User: A lone tyrosine on a strand stands out in this site on the endolytic transglycosylase MltG from Tepidibacter.

The target sequence, possibly a single domain, is: MNINTTIEDTKTPSEDNSKIAMQDVVYFQVKSGQSGAQVASNLEDLGLIESSQDFLAKLKELNLENSIKANTYKLKTELSIDEIISILTK

The starting minibinder is: SSYRIEIEPKNNSPNVTQEEFEAYAERVLREVEGELGAEEVGERIARRLVEKFPDVNFAVRARRVRA

Backbone model:
């Protein structure tokens, strides 16, 4: 039990991977009054998504077009459309 | 190691020129560069830009670059 530990495995973490790795991060602003189409266009222009049409279609499918909240969002550059929608509508 | 900060404004606002936006963002970068890690610098710049230019869409990218 114990103790044991045995455990071993965590006695020396990899020495260089946890504090140096950085991801590209985008700070994306949604302003009050922007439409879902404008938000989608801005996301495409910034390179966060490939297709604003796909993003807007997904918003409409999920009935979230009017649920986007004005805020400044911290987004990673490799998020899916679904992940971005989730962030923008919380 | 070294890092680089990229600022990519998407200025659709008639109240702010692209040159004005970039000049302010560069000023903020110069105030804090060397003191913070890349992510912290990017976050600081983003907050200052939102305060200064609430009507501008923009991205701030921060990454480490290999020498």
């Amino acid at each position: 039990m114990n103790i044991n530990t045995t455990i071993e495995d965590t006695k020396t973490p990899s020495e260089d991977n946890s504090k140096i790795a950085m991801q590209d991060v985008v700070y994306f602003q949604v302003k009050s009054g922007q439409s879902g189409a404008q938000v989608a266009s801005n996301l495409e222009d910034l390179g966060l998504i490939e297709s604003s049409q796909d993003f807007l279609a997904k918003l409409k499918e999920l009935n979230l077009e009017n649920s986007i909240k004005a805020n400044t969002y911290k987004l990673k550059t490799e998020l899916s459309i679904d992940e971005i929608i989730s962030i923008l509508t919380k | 190691s070294s890092y680089r900060i990229e600022i990519e404004p998407k200025n659709n606002s008639p109240n702010v020129t692209q040159e004005e936006f970039e000049a302010y963002a560069e000023r903020v970068l110069r105030e804090v560069e060397g003191e913070l890690g890349a992510e912290e610098v990017g976050e600081r710049i983003a907050r200052r830009l939102v305060e200064k230019f609430p009507d501008v869409n923009f991205a701030v990218r921060a990454r480490r670059v290999r020498a």

How are its mutations judged?

Reply: All structures and outcomes here are computed predictions, not measurements. Each design mutates the best design so far and is compared with it. Initially that is the starting binder, which has no reliable placement on the target.

User: Does Arg64→Gln weaken the interaction?

Reply: No, the predicted interaction is essentially unaffected. Gln64, on the binder's second strand, only grazes target Met22 and Gln23. The starting design stays.

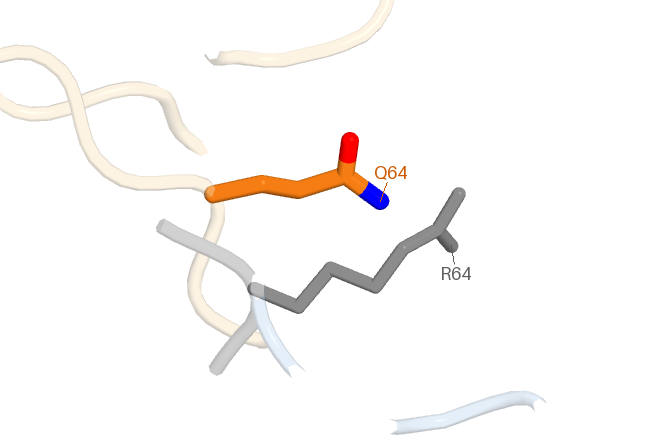
Arg64→Gln, with the old binder laid onto the new pose and no target residue near enough to draw; close-ups show old side chains gray, new ones orange and target residues blue. The close-ups each come from a single predicted structure, whose polar contacts are dashed; the text counts only contacts that most of the models share.

User: Estimate whether Asn12→Ser + Glu39→Val improves, impairs or maintains binding.

Reply: It likely maintains predicted binding, so neither is kept. Ser12, in a binder loop, finds no lasting partner. Val39, on the second helix, has a backbone hydrogen bond to target Tyr27, which needs no particular side chain.

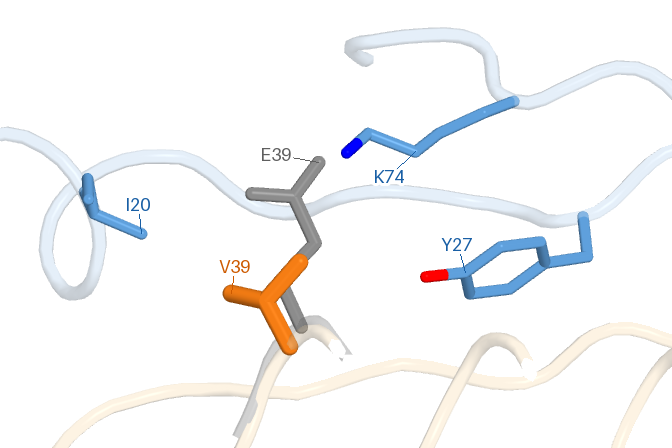
Glu39→Val with target Ile20, Tyr27 and Lys74, the old binder laid onto the new pose.

User: Is Glu43→Ala better, worse or the same?

Reply: Better, by prediction, and it is carried forward. Ala43, on the second helix, rests against target Tyr27. Replacing a long, charged side chain with a methyl group may let the helix approach the ring.

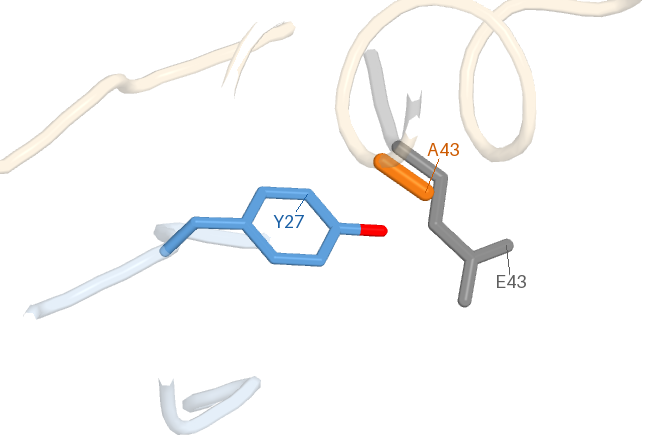
Glu43→Ala with target Tyr27, the old binder laid onto the new pose.

User: Claim: Arg4→Glu + Glu19→Ser + Val56→Leu + Arg64→Leu leaves binding about equal. True or false?

Reply: False; predicted binding is far worse, with no reliable placement, and the set is dropped. Previously, the binder's strand residues Arg4 and Arg64 lie against target Glu8 and Gln23 respectively, its loop residue Val56 brushes target Gln29 and Lys31, and its first-helix Glu19 has no steady contact. No single mutation can be blamed.

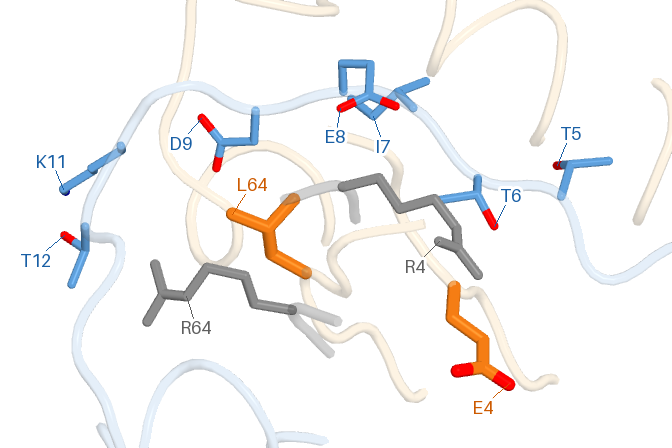
Arg64→Leu + Arg4→Glu laid onto the earlier pose, with target Thr5 through Asp9, Lys11 and Thr12.

User: Does Arg4→Glu + Glu8→Arg + Ala46→Phe + Asn57→Asp weaken the interaction?

Reply: No, the modelled interaction tightens, and all four are kept. On the second helix, Phe46 covers target Tyr27, Phe28, Gln29 and Thr72, where alanine reaches only Tyr27. In a binder loop, Asp57 keeps the hydrogen bond to target Gln34 and trades target Asn42 for a salt bridge with target Lys31. On the first strand, Arg8 newly meets target Asn2 and Leu46, while position 4 leaves target Glu8 and only skims the target strand.

The binder also shifts. Its Asn12 and Asp55 lose hydrogen bonds, but its Ser1, Tyr3 and Ile5 pair backbone to backbone with target Asp9, Ile7 and Thr5. Aromatic packing, charge matching and strand pairing may all contribute.

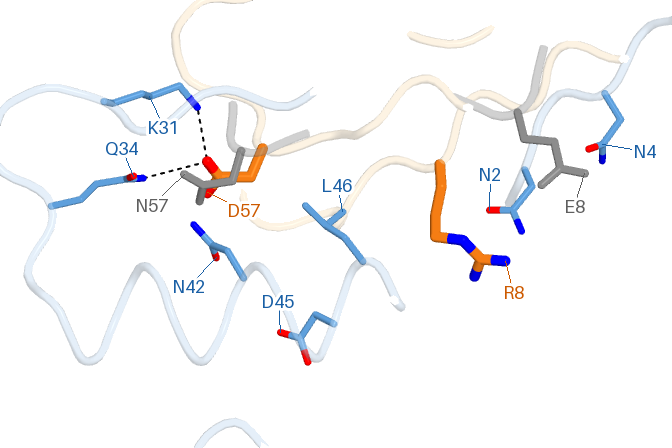
Asn57→Asp + Glu8→Arg with target residues including Asn2, Lys31, Gln34, Asn42 and Leu46.

User: Estimate the effect of Ile7→Thr + Ala59→Tyr.

Reply: It likely impairs predicted binding and is discarded. The binder's first strand loses backbone bonds from position 7 to target Ile3 and from Ile5 to target Thr5. Second-strand position 59 touches target Leu46 either way. Frayed pairing is a plausible cause, arising from either mutation.

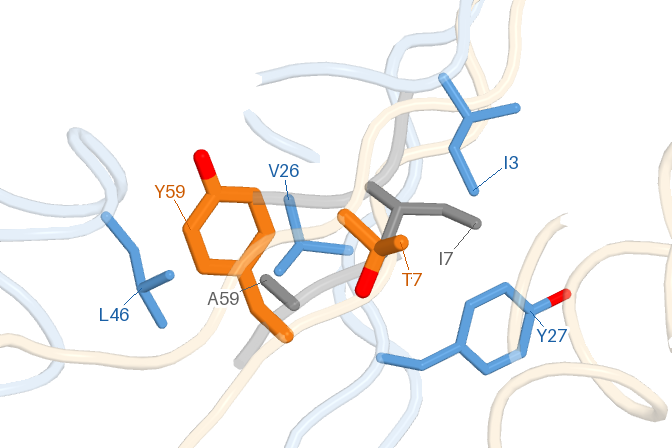
Ala59→Tyr + Ile7→Thr with target Ile3, Val26, Tyr27 and Leu46.

User: Is Gly34→Leu + Ala43→Leu better, worse or the same as the best design so far?

Reply: The same, as computed, so neither is adopted. Binder loop residue Leu34 gains contact with target Ile7, and Leu43 sits on target Tyr27 as alanine does. The extra hydrophobic bulk brings no evident benefit.

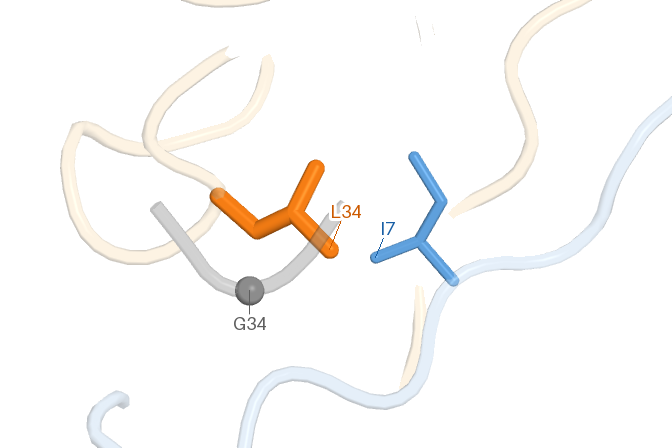
Gly34→Leu with target Ile7.

User: Claim: Glu22→Asp + Glu35→Ser binds about as well as the best design so far. True or false?

Reply: False; it is predicted to bind worse and is dropped. First-helix position 22 still meets target Ile3, and loop position 35 goes from no steady contact to grazing target Thr10 and Lys11. These contacts do not explain the decline.

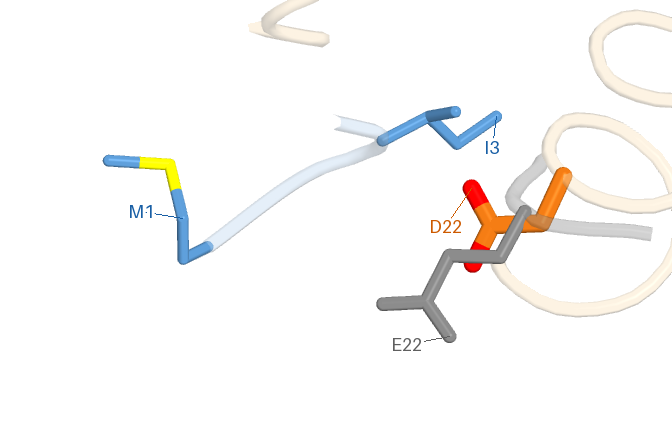
Glu22→Asp with target Met1 and Ile3.

User: Does Arg61→Leu + Ala67→Gln weaken the interaction?

Reply: No, the predicted interaction tightens, and both are carried forward. Second-strand position 61 gives up a salt bridge with target Asp24 but stays against target Val26, a nonpolar neighbour that may suit leucine better. Binder Asp57 also gains contact with target Asn42. Terminal position 67 has no lasting partner either way, though its contribution cannot be excluded.

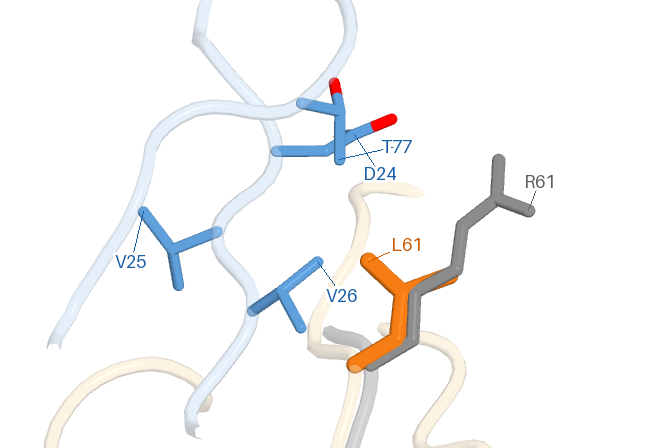
Arg61→Leu with target Asp24, Val25, Val26 and Thr77.

User: Estimate whether Arg8→Glu + Val65→Ile improves, impairs or maintains binding.

Reply: It likely impairs modelled binding, so neither stays. Binder position 8 loses its packing on target Leu46 and its hydrogen bond to that residue's backbone, and binder Lys10 lets go of target Ser41 and Asn42. Unlike arginine, glutamate cannot donate a side-chain hydrogen bond, which may outweigh the closer fit of second-strand Ile65 against target Thr6.

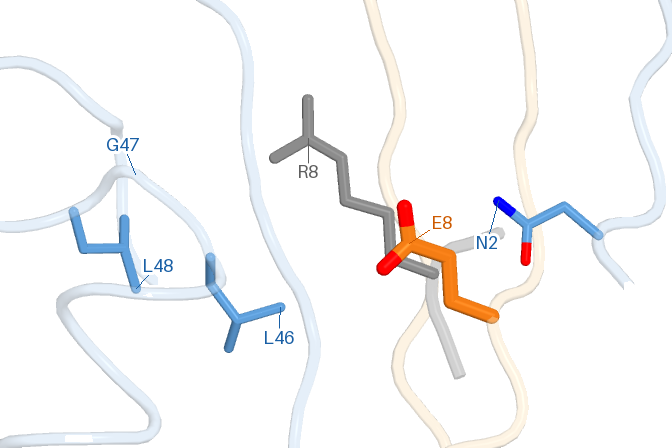
Arg8→Glu with target Asn2, Leu46, Gly47 and Leu48.

User: Is Leu29→Ile + Ala43→Leu + Pro54→Gly + Asp55→Ala better, worse or the same?

Reply: The same, by prediction, and none is retained. The binder's helical positions 29 and 43 keep their respective target partners, Thr5 and Tyr27. Its loop positions 54 and 55 go from brushing target Lys31 to backbone hydrogen bonds with it, without net gain.

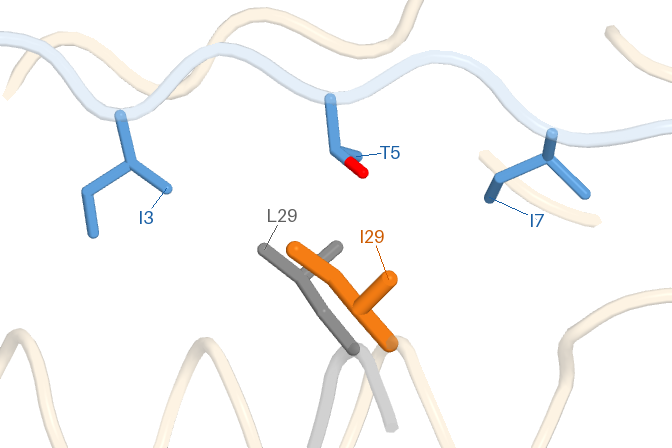
Leu29→Ile with target Ile3, Thr5 and Ile7.

User: Claim: Val60→Phe leaves binding about equal. True or false?

Reply: False; computed binding is far worse, so valine stays. Val60, on the second strand, pairs its backbone with target Tyr27, whereas the mutant has no dependable pose. The bulky ring probably cannot fit without disturbing that pairing or the binder's own packing.

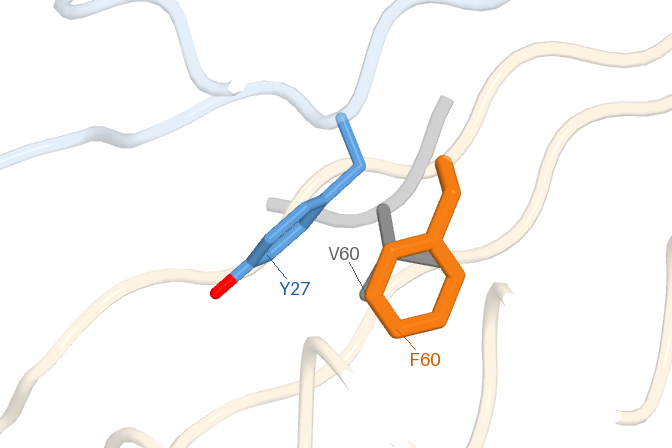
Val60→Phe with target Tyr27.

User: Does Ser1→Ala + Glu6→Ser weaken the interaction?

Reply: Yes, it weakens the predicted interaction and is dropped. Binder position 1 keeps its backbone bond to target Asp9. First-strand Glu6 lies against target Asn2 and Asn4 and hydrogen-bonds to the former, while serine only bonds to the latter. Binder Ser2 also leaves target Glu8. Shorter reach at position 6 may be responsible.

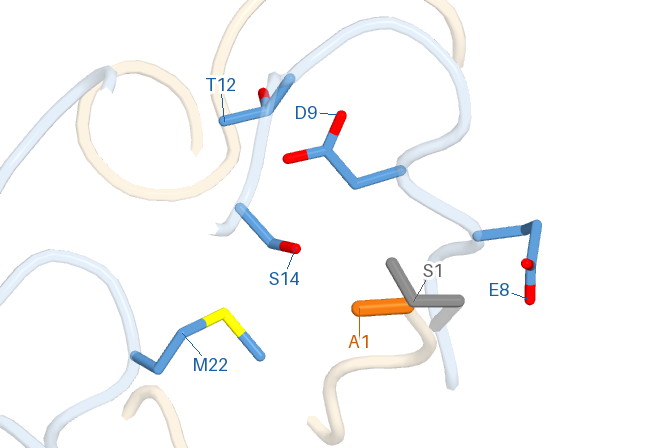
Ser1→Ala with target residues including Glu8, Asp9 and Thr12.

User: Estimate the effect of Gln18→Asn.

Reply: It likely maintains predicted binding and is not adopted. This first-helix position loses only a faint touch on target Met1. Elsewhere, gains and losses appear to balance, with binder Arg64, for example, trading target Met22 for a salt bridge to target Asp9.

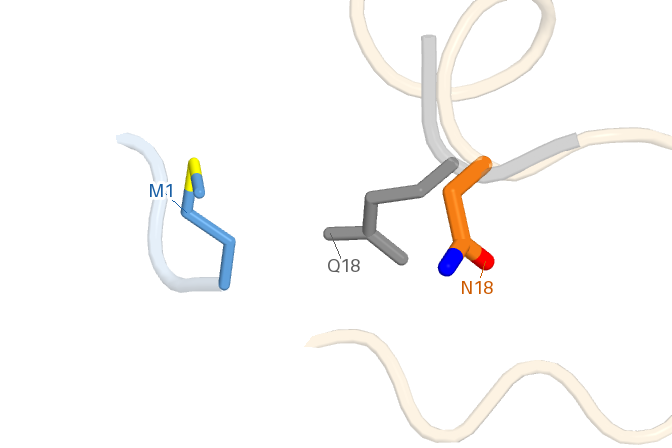
Gln18→Asn with target Met1.

User: Is Ile7→Tyr + Arg64→Asp better, worse or the same?

Reply: Worse, as modelled, so both are discarded. Binder Tyr7 touches target Ile3 but loses the backbone pairing. Binder position 64 loses its backbone bond to target Asp24 and most of its contact with target Met22, and the bond from binder Ser1 to target Asp9 also goes. Both binder strands seem to loosen.

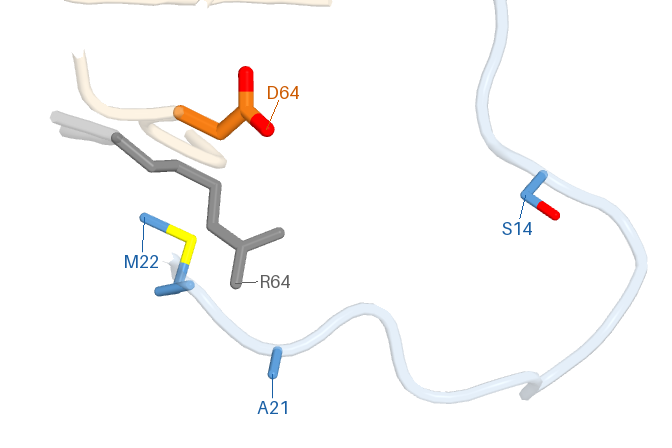
Arg64→Asp with target Ser14, Ala21 and Met22.

User: Claim: Ile5→Leu + Lys10→Glu leaves binding about equal. True or false?

Reply: False; it is expected to bind far worse, lacks a reliable placement and is dropped. Beforehand, binder Ile5 pairs with target Thr5 and touches target Ile7, while binder loop residue Lys10 hydrogen-bonds to target Ser41 and Asn42 and forms a salt bridge with target Asp45. Glutamate could repel that aspartate, and leucine favors strands less than isoleucine, but the effects are not separated.

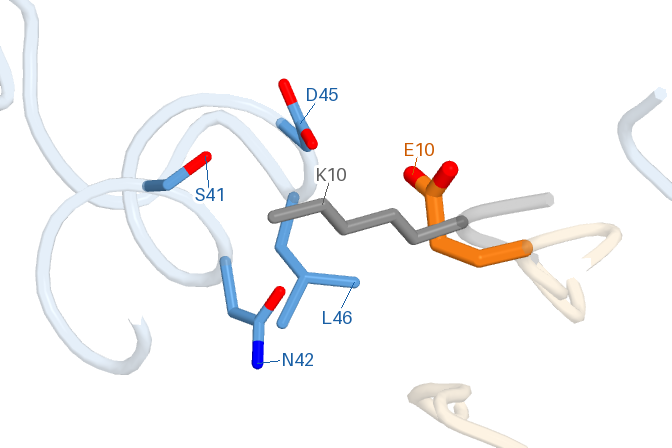
Lys10→Glu with target Ser41, Asn42, Asp45 and Leu46.

User: Does Glu26→Arg + Arg66→Pro weaken the interaction?

Reply: No, the predicted interaction tightens, and both are kept. First-helix position 26 loses a glancing contact with target Ile3, and position 66, in the binder's tail, has no steady partner before or after. The contacts leave this gain unexplained.

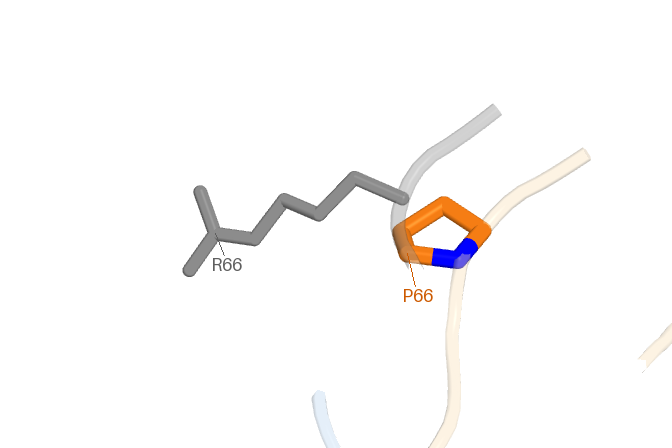
Arg66→Pro, with no target residue near enough to draw.

User: Which design is best overall?

Reply: This last one, which has a confidently modelled interface and is predicted to bind far better than the start. It carries Arg4→Glu + Glu8→Arg + Glu26→Arg + Glu43→Ala + Ala46→Phe + Asn57→Asp + Arg61→Leu + Arg66→Pro + Ala67→Gln.

Its sequence is: SSYEIEIRPKNNSPNVTQEEFEAYARRVLREVEGELGAEEVGARIFRRLVEKFPDVDFAVLARRVPQ

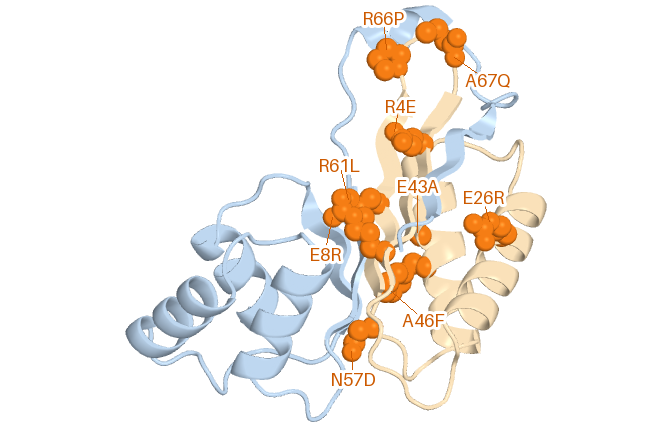
The final complex, with the target pale blue, the binder pale orange and side chains that differ from the start as orange spheres.

User: What does this target want from a binder?

Reply: The predictions favor backbone pairing along two strands: binder Ser1, Tyr3, Ile5 and Ile7 with target Asp9, Ile7, Thr5 and Ile3, and binder Val60 and Ala62 with target Tyr27 and Val25. They favor nonpolar side chains around target Tyr27 and Val26, supplied by binder Ala43, Phe46 and Leu61. Around these, binder Lys10, Glu39 and Asp57 complement the charges of target Asp45, Lys74 and Lys31, while the long, polar binder residues Glu6 and Arg8 reach target Asn2 and Leu46. Among the gains, only Glu43→Ala is isolated.

The predictions disfavor phenylalanine at binder position 60 and glutamate at 43. Less certainly, because the mutations come in combination, they argue against replacing binder Ile5 or Ile7, shortening its Glu6, or placing acidic side chains at its positions 8, 10 or 64.